Designing an antibody against a bacterial acylphosphatase

A binding site that mixes oily and charged side chains poses an awkward chemical problem. Covering the oily ones is generally favorable, but covering a charge strips away its water, a cost the binder has to repay with a suitable partner. This site on bacterial acylphosphatase had both: a helical surface with acids, bases and aromatic rings, bordered by loops carrying leucine and proline.

The target sequence was: MAMVRIQAIVRGRVQGVLFRDYTVKEAGRFGLSGWVRNREDGTVETEFQGDAEEVALMVNWLRQGSPLSQVTGVDTASAKVNPEESGFMVRY

The starting antibody Fv was: VH: QITLKESGPTLVKPTQTLTLTCTFSGFSLSDPGVYVSWIRQPPGKALEWLASILYDDLKLYNPSLKSRLTVTKDTSKNQVVLTMTNMDPVDTATYYCARFYLFGPNYWGQGTLVTVSS VL: DIQMTQSPSSLSTSVGDRVTITCRASQDISNYLAWYQQKPGKAPKLLIYDASTLQSGVASRFSGSGSGTDFTFTISSLQPEDVATYFCQQQWSPSLTFGQGTKLEIK

Backbone model:
């Protein structure tokens, strides 16, 4: 079982369209832990960790986004796994 | 303990404006992921979505009816208000308000029948 | 918007029979689908949400399955009190859409 962690910055019309709410739901469905937040520059930032296959599915989902969003790009970077983290929540 | 109740006139004349109020308890429209929708059902026909208003004040309308609909909320009074202009006999229906949580169970009011006739 | 195509439009069968109703979405809605029962003069009663999660207090003979675009609702053994109209609703978008309904009757 390979645990990996990804940081993602989601660009586009992604705030005020329930993006964080859907991110929490999808991350939970994939069994991932982490968090999501709105940034002041209009992007959505998320970090999530779990099994490499589920993390890849989550990155793919971010490219589609919530139903009212228009995602124009997703930037990803590796992040250090936090083995004590559980659950997925909105940060402020 | 989530409840919703629709109130307003039950008889409206053609061309008049209908105003319906949904009064609810057991949740806040400020709660993330919460929204309230108005749905109607003409007698013997399918359900038709009218409008939704979300916790962040995003408002969505059925495109075929958008020019006639306005939805607003008063979070301090736990109320959502629907206004529908230029009523016609084909608008006779039971009107429901319902609370949805994006990723969980939903709850409906009992509905109120609105009859549009001379 | 997301079109919901439900079949059949009506169904007549016997007490004890297995009932199957299908719902197809015009786009991928993941598992965001609800099933309702509605009896004349009553508000819709939620039976199933998230495609397969049984609402509290709902009899175990009701079940749902599917994801993506194809969803199935099943009554494992039809009871007389199950006579009603059943319909699906996508919960993917707050711009709600509903199936047209299936009227279930007993022969």

All structures and binding outcomes described here were computed, and none was measured. HC and LC mark residues of the antibody's heavy and light chains, and residues without either label belong to the target. Numbering is sequential along each chain.

In the starting model, HC L54 and HC Y55 rested against target L18, HC Y55 hydrogen-bonded to D21, and HC L60 touched L68. Along the helix, HC L102 covered D21 and Y22, while HC F103 met D21 and K25. LC Y32 lay against Y22 and K25 and hydrogen-bonded to E26, and LC D50 formed a salt bridge with K25. LC W92 contacted Y22 and P67, with a backbone hydrogen bond to Y22, and LC S93 also touched P67. Each mutant was made from, and compared with, the best design so far, called the parent sequence.

1. Predicted binding deteriorated after HC L102->W and LC S93->W. The leucine in CDR-H3 had sat against D21 and Y22, and the serine in CDR-L3 against P67. The mutant could not be placed reliably on the target, so its new contacts were unknown. Tryptophan may have been too bulky for one or both spaces. Neither mutation was kept.

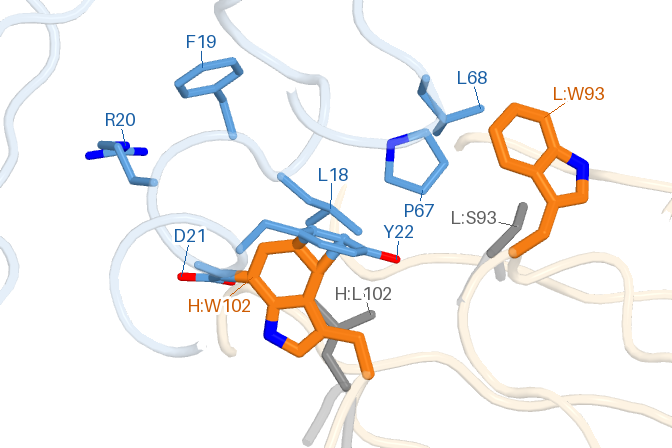
HC L102->W and LC S93->W near target D21, Y22 and P67, with old side chains in gray, new ones in orange and target residues in blue. These views use one predicted model apiece and draw its polar contacts as dashes; some don't hold up in repeat predictions, and the text doesn't count them.

2. In silico, HC P32->L raised the expected affinity for the target. The proline in CDR-H1 had only grazed D21, whereas leucine settled against both D21 and V90. Next door, HC G33 gained a backbone hydrogen bond to D21, and HC Y55 added close contact with the same residue. Leucine's longer reach, or the release of proline's backbone constraint, may have let the loop fit better. This mutant became the parent sequence.

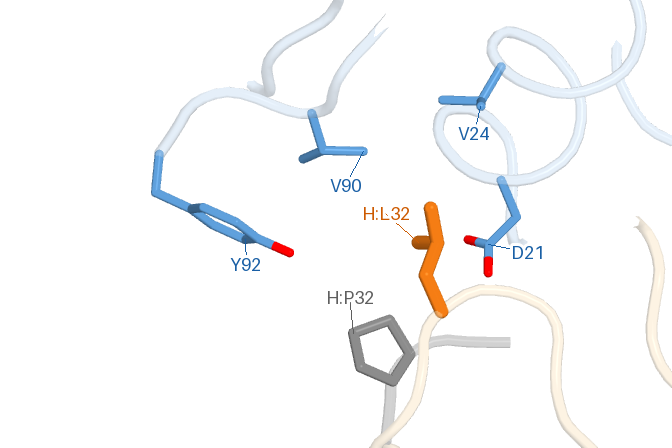
HC P32->L with target D21, V24, V90 and Y92.

3. According to the prediction, HC L32->Y with LC W92->I made the antibody far worse at holding the target. In the parent, HC L32 contacted D21 and V90, while LC W92 spread across Y22, W61, S66 and P67. No trustworthy bound structure emerged for the mutant. Isoleucine probably could not cover what the broad tryptophan ring had, but the larger tyrosine could also have caused the loss. The parent was retained.

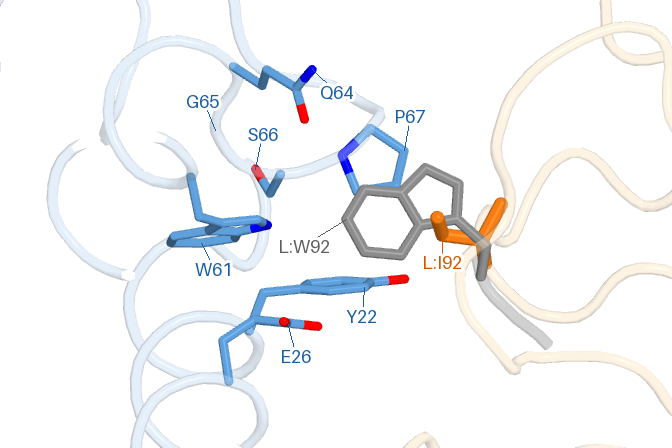
LC W92->I with target Y22, W61, S66 and P67.

4. Set against the parent sequence, HC L102->M with LC S30->N was predicted to be about equivalent. Methionine preserved leucine's contacts with D21 and Y22 and its backbone hydrogen bond to K25, as might be expected of a flexible, nonpolar side chain of similar size. In CDR-L1, the asparagine exchanged serine's hydrogen bond to R29 for one to E26. Both looked like even trades, and neither was carried forward.

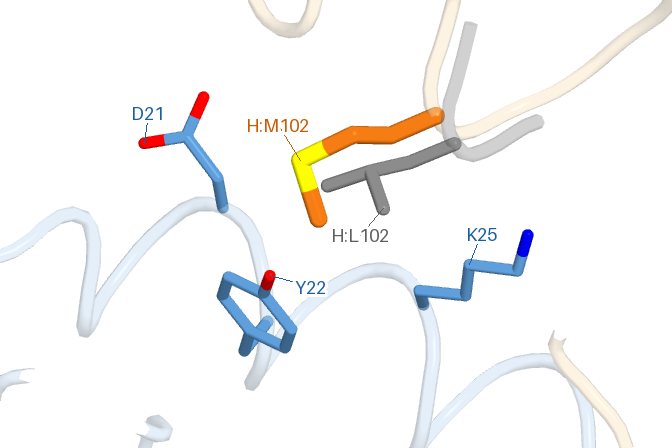
HC L102->M with target D21, Y22 and K25.

5. Modelled binding deteriorated sharply after HC L32->V and HC F103->V. The leucine had reached D21 and V90, and the CDR-H3 phenylalanine had lain over V24 and K25. How the mutant would sit was uncertain. Valine is hydrophobic too, but it is short and branches close to the backbone, so reach or shape plausibly mattered at one or both positions. The pair was discarded.

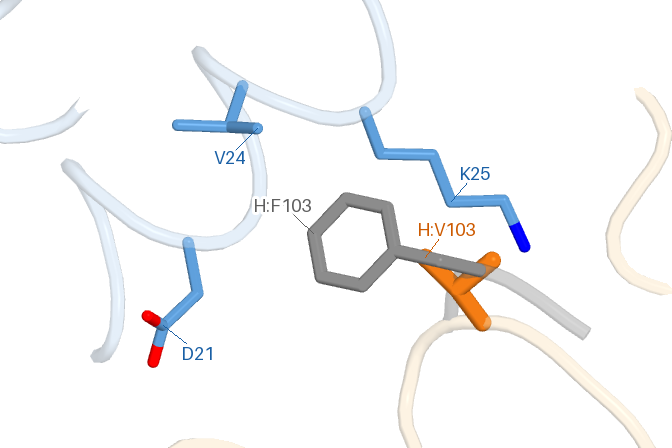
HC F103->V with target D21, V24 and K25.

6. In silico, HC L32->Y with LC Y32->F greatly lowered the expected affinity. Phenylalanine lacked the hydroxyl with which LC Y32 had presumably bonded to E26, and the heavy-chain mutation put a large ring where leucine had met D21 and V90. There was no dependable model of this complex. HC L32->Y had also appeared in mutant 3, which made it a suspect, but neither mutant tested it alone. The parent stayed unchanged.

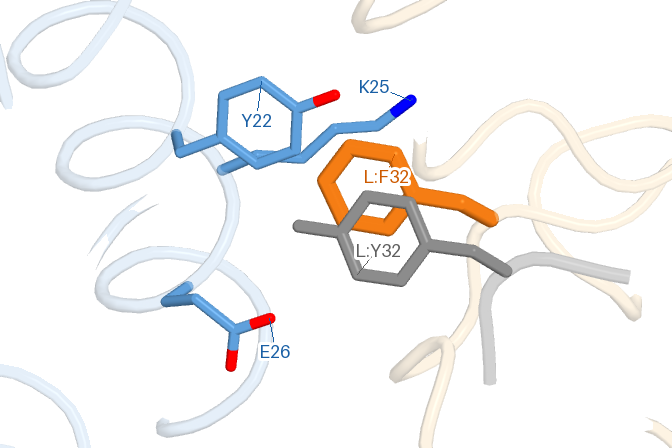
LC Y32->F with target Y22, K25 and E26.

7. According to the prediction, HC L32->G with HC L54->F left the antibody about as good at holding the target. Glycine gave up the contacts with D21 and V90, the HC G33 hydrogen bond to D21 disappeared, and LC S93 eased away from P67. In CDR-H2, phenylalanine touched L18 as leucine had. These contacts did not explain the even result. Perhaps the larger ring compensated, or perhaps removing proline had supplied much of the gain in mutant 2. Neither mutation was adopted.

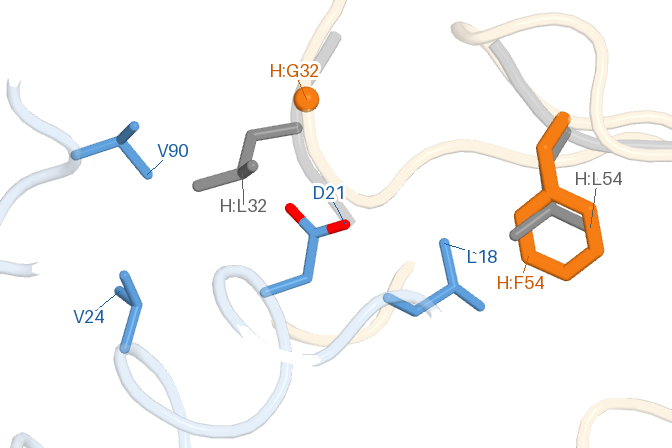
HC L32->G and HC L54->F with target L18, D21, V24 and V90.

8. Compared with the parent sequence, HC L58->I gave roughly equivalent computed binding. This CDR-H2 leucine had leaned on L18, while isoleucine only brushed G16, V17 and L68. HC Y55 also lost its snug fit against D21, as did LC S93 against P67. The particular contact between HC L58 and L18 therefore seemed to contribute little. The parent kept its leucine.

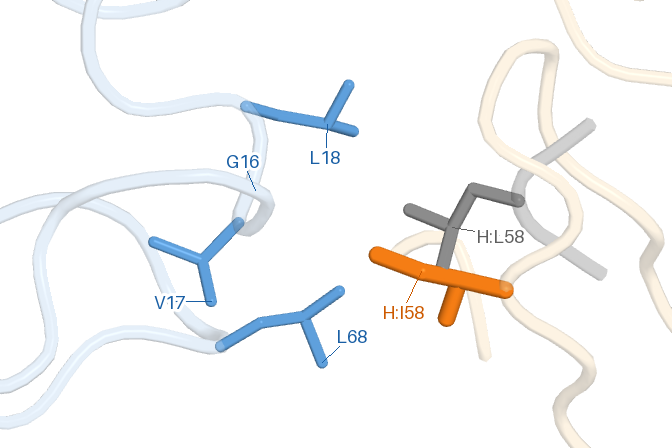
HC L58->I with target G16, V17, L18 and L68.

9. Predicted binding improved greatly after HC S30->D and HC Y55->R. Where the CDR-H2 tyrosine had offered D21 a neutral hydrogen bond, arginine formed a salt bridge and also lay against L18. HC L58 gained contact with L68, although LC S93 loosened from P67. Pairing with D21 apparently outweighed the cost of bringing a positive charge close to target R20. Neither serine nor aspartate at HC 30 made a lasting contact, so arginine was the likelier contributor, though a longer-range effect of the aspartate could not be excluded. Both mutations entered the parent sequence.

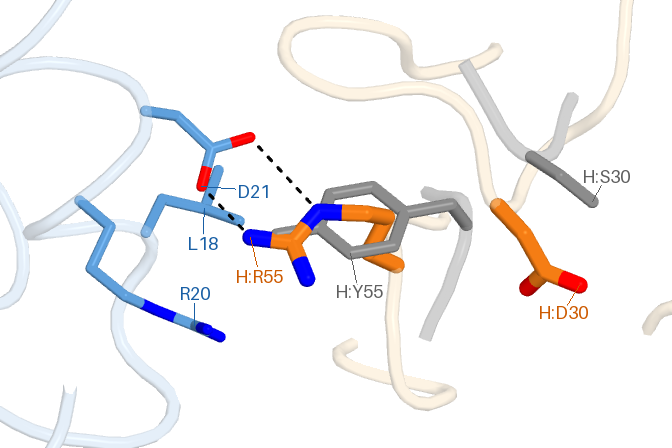
HC Y55->R and HC S30->D with target L18, R20 and D21.

10. In silico, HC R55->M with LC Q91->G lowered the expected affinity by a wide margin. Methionine, long but uncharged, lost the salt bridge to D21 and only skimmed L18. LC 91 remained at the fringe of Y22, while LC Y32 no longer pressed against E26. The result supported a role for the arginine's charge, although glycine might also have made CDR-L3 too flexible. Neither mutation was kept.

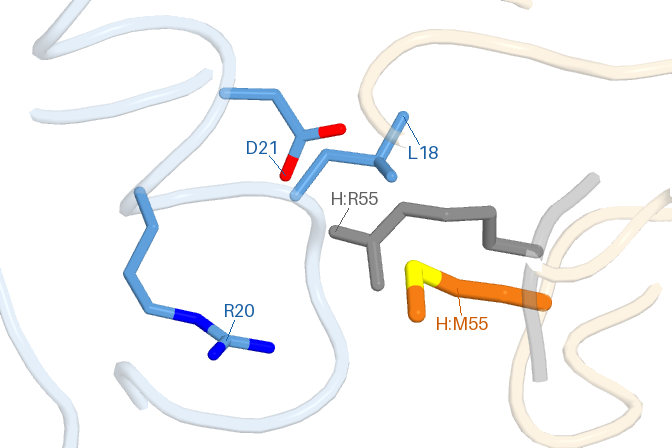
HC R55->M with target L18, R20 and D21.

11. According to the prediction, LC N31->D made the antibody no better or worse at holding the target. The CDR-L1 asparagine had scarcely reached R29, and aspartate formed a salt bridge with it. A new charge pair need not bring a net gain, and here the attraction may only have repaid the cost of displacing water and restraining the side chains. The parent was retained.

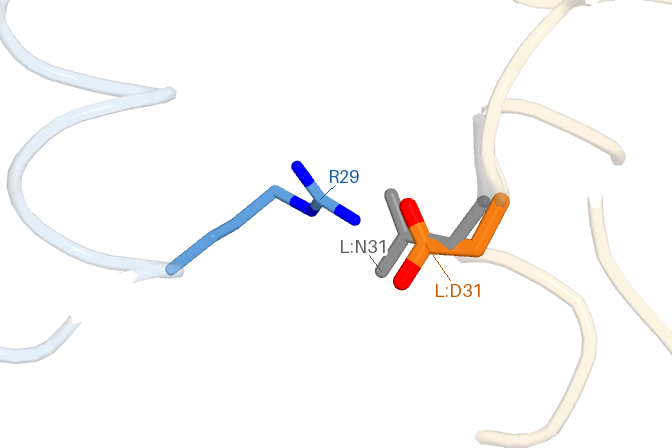
LC N31->D with target R29.

12. Relative to the parent sequence, HC L102->I with LC Y32->R was predicted to be far worse. HC L102 had fitted against D21 and Y22, and LC Y32 against Y22, K25 and E26. The mutant yielded no convincing bound arrangement. Arginine might have been repelled by K25 or failed to replace the ring, and isoleucine's different branching might have disturbed CDR-H3. The effects could not be separated, and both mutations were dropped.

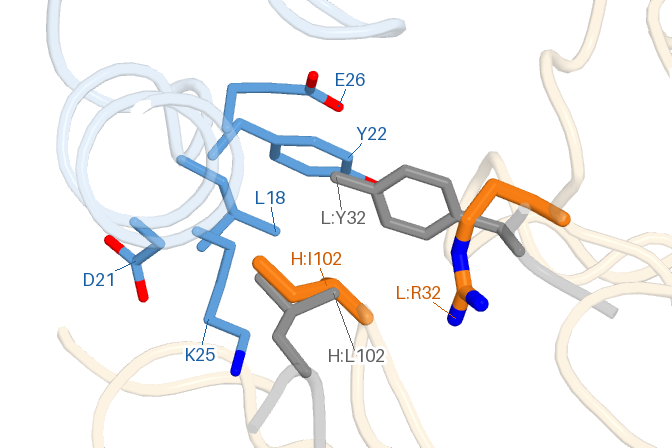
HC L102->I and LC Y32->R with target D21, Y22, K25 and E26.

13. Computed binding deteriorated after LC Y32->D. Aspartate replaced tyrosine's contacts with Y22, K25 and E26 with salt bridges to K25 and R29, and LC N31 gained a hydrogen bond to R29. However, LC D50 lost its own bridge to K25, LC W92 lost its close fit against Y22, and HC R55 drew away from L18. The new acid seemed to compete for a lysine that already had a partner, while leaving Y22 less well covered. The tyrosine stayed.

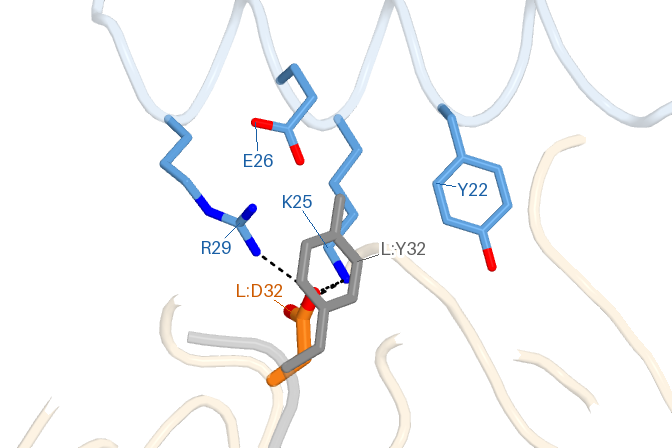
LC Y32->D with target Y22, K25, E26 and R29.

14. In silico, LC Q91->E with LC S93->N raised the expected affinity. Serine had been making only glancing contact with Y22 and P67, and the somewhat larger asparagine rested against P67. Glutamate, like glutamine before it, hardly touched Y22. A better fit at P67 was the visible explanation, but the added negative charge could also have helped. Both mutations were carried into the parent sequence.

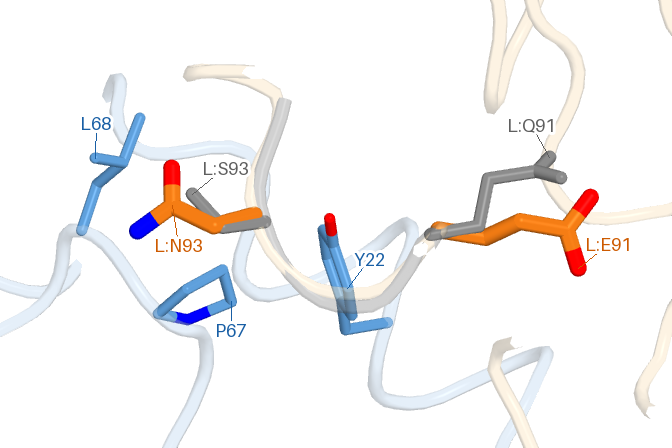
LC S93->N and LC Q91->E with target Y22, P67 and L68.

15. According to the prediction, HC L54->F with HC L102->D made the antibody much worse at holding the target. HC L54 had contacted L18, and HC L102 had covered D21 and Y22, but the mutant's contacts could not be assigned with confidence. Since HC L54->F had been tolerated in mutant 7, albeit in another background, suspicion fell on the aspartate, which would have replaced a nonpolar surface with a negative charge beside acidic D21. The parent was kept.

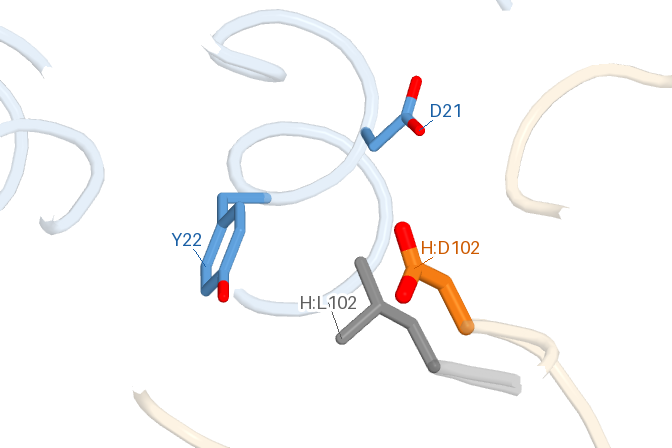
HC L102->D with target D21 and Y22.

The best design overall was mutant 14, which was predicted to bind far better than the starting antibody and had a confidently modelled interface. It carried HC S30->D, HC P32->L, HC Y55->R, LC Q91->E and LC S93->N.

Its sequence was: VH: QITLKESGPTLVKPTQTLTLTCTFSGFSLDDLGVYVSWIRQPPGKALEWLASILRDDLKLYNPSLKSRLTVTKDTSKNQVVLTMTNMDPVDTATYYCARFYLFGPNYWGQGTLVTVSS VL: DIQMTQSPSSLSTSVGDRVTITCRASQDISNYLAWYQQKPGKAPKLLIYDASTLQSGVASRFSGSGSGTDFTFTISSLQPEDVATYFCQQEWNPSLTFGQGTKLEIK

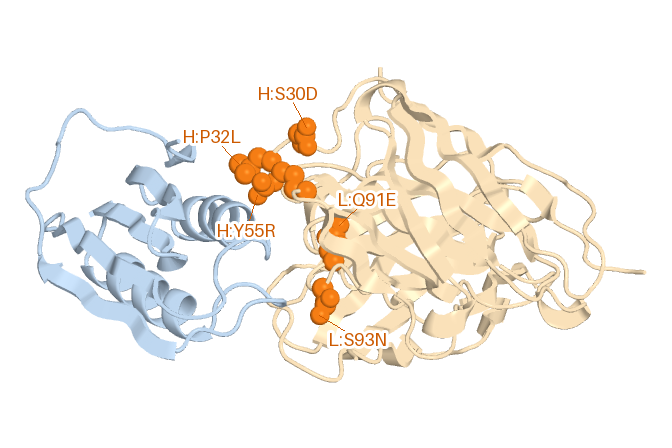
The whole final complex, with the target in pale blue, the antibody in pale orange and side chains that differ from the start as orange spheres.

For this target, the predictions favored a few well-placed charges within a broad nonpolar and aromatic surface. The charges were arginine at HC 55, paired with D21, and aspartate at LC 50, paired with K25. Along the helix, the favored design had leucine at HC 102 over D21 and Y22, where methionine also appeared acceptable, and phenylalanine at HC 103 over V24 and K25. Tyrosine at LC 32 covered Y22 and K25 while hydrogen-bonding to E26, and tryptophan at LC 92 spanned Y22 and P67. Around these, leucines at HC 54 and HC 60 met L18 and L68, and asparagine at LC 93 met P67. Leucine was preferred to proline at HC 32, where it reached D21, V24 and V90.

The predictions argued against trading the LC Y32 ring for a charge. Less certainly, because these mutations came in pairs, they also disfavored a very bulky or acidic residue at HC 102, tyrosine at HC 32, loss of the charge at HC 55, and smaller branched side chains at HC 103 or LC 92. Extra salt bridges to R29 brought no predicted benefit, so a new charge pair is best judged together with whatever it displaces.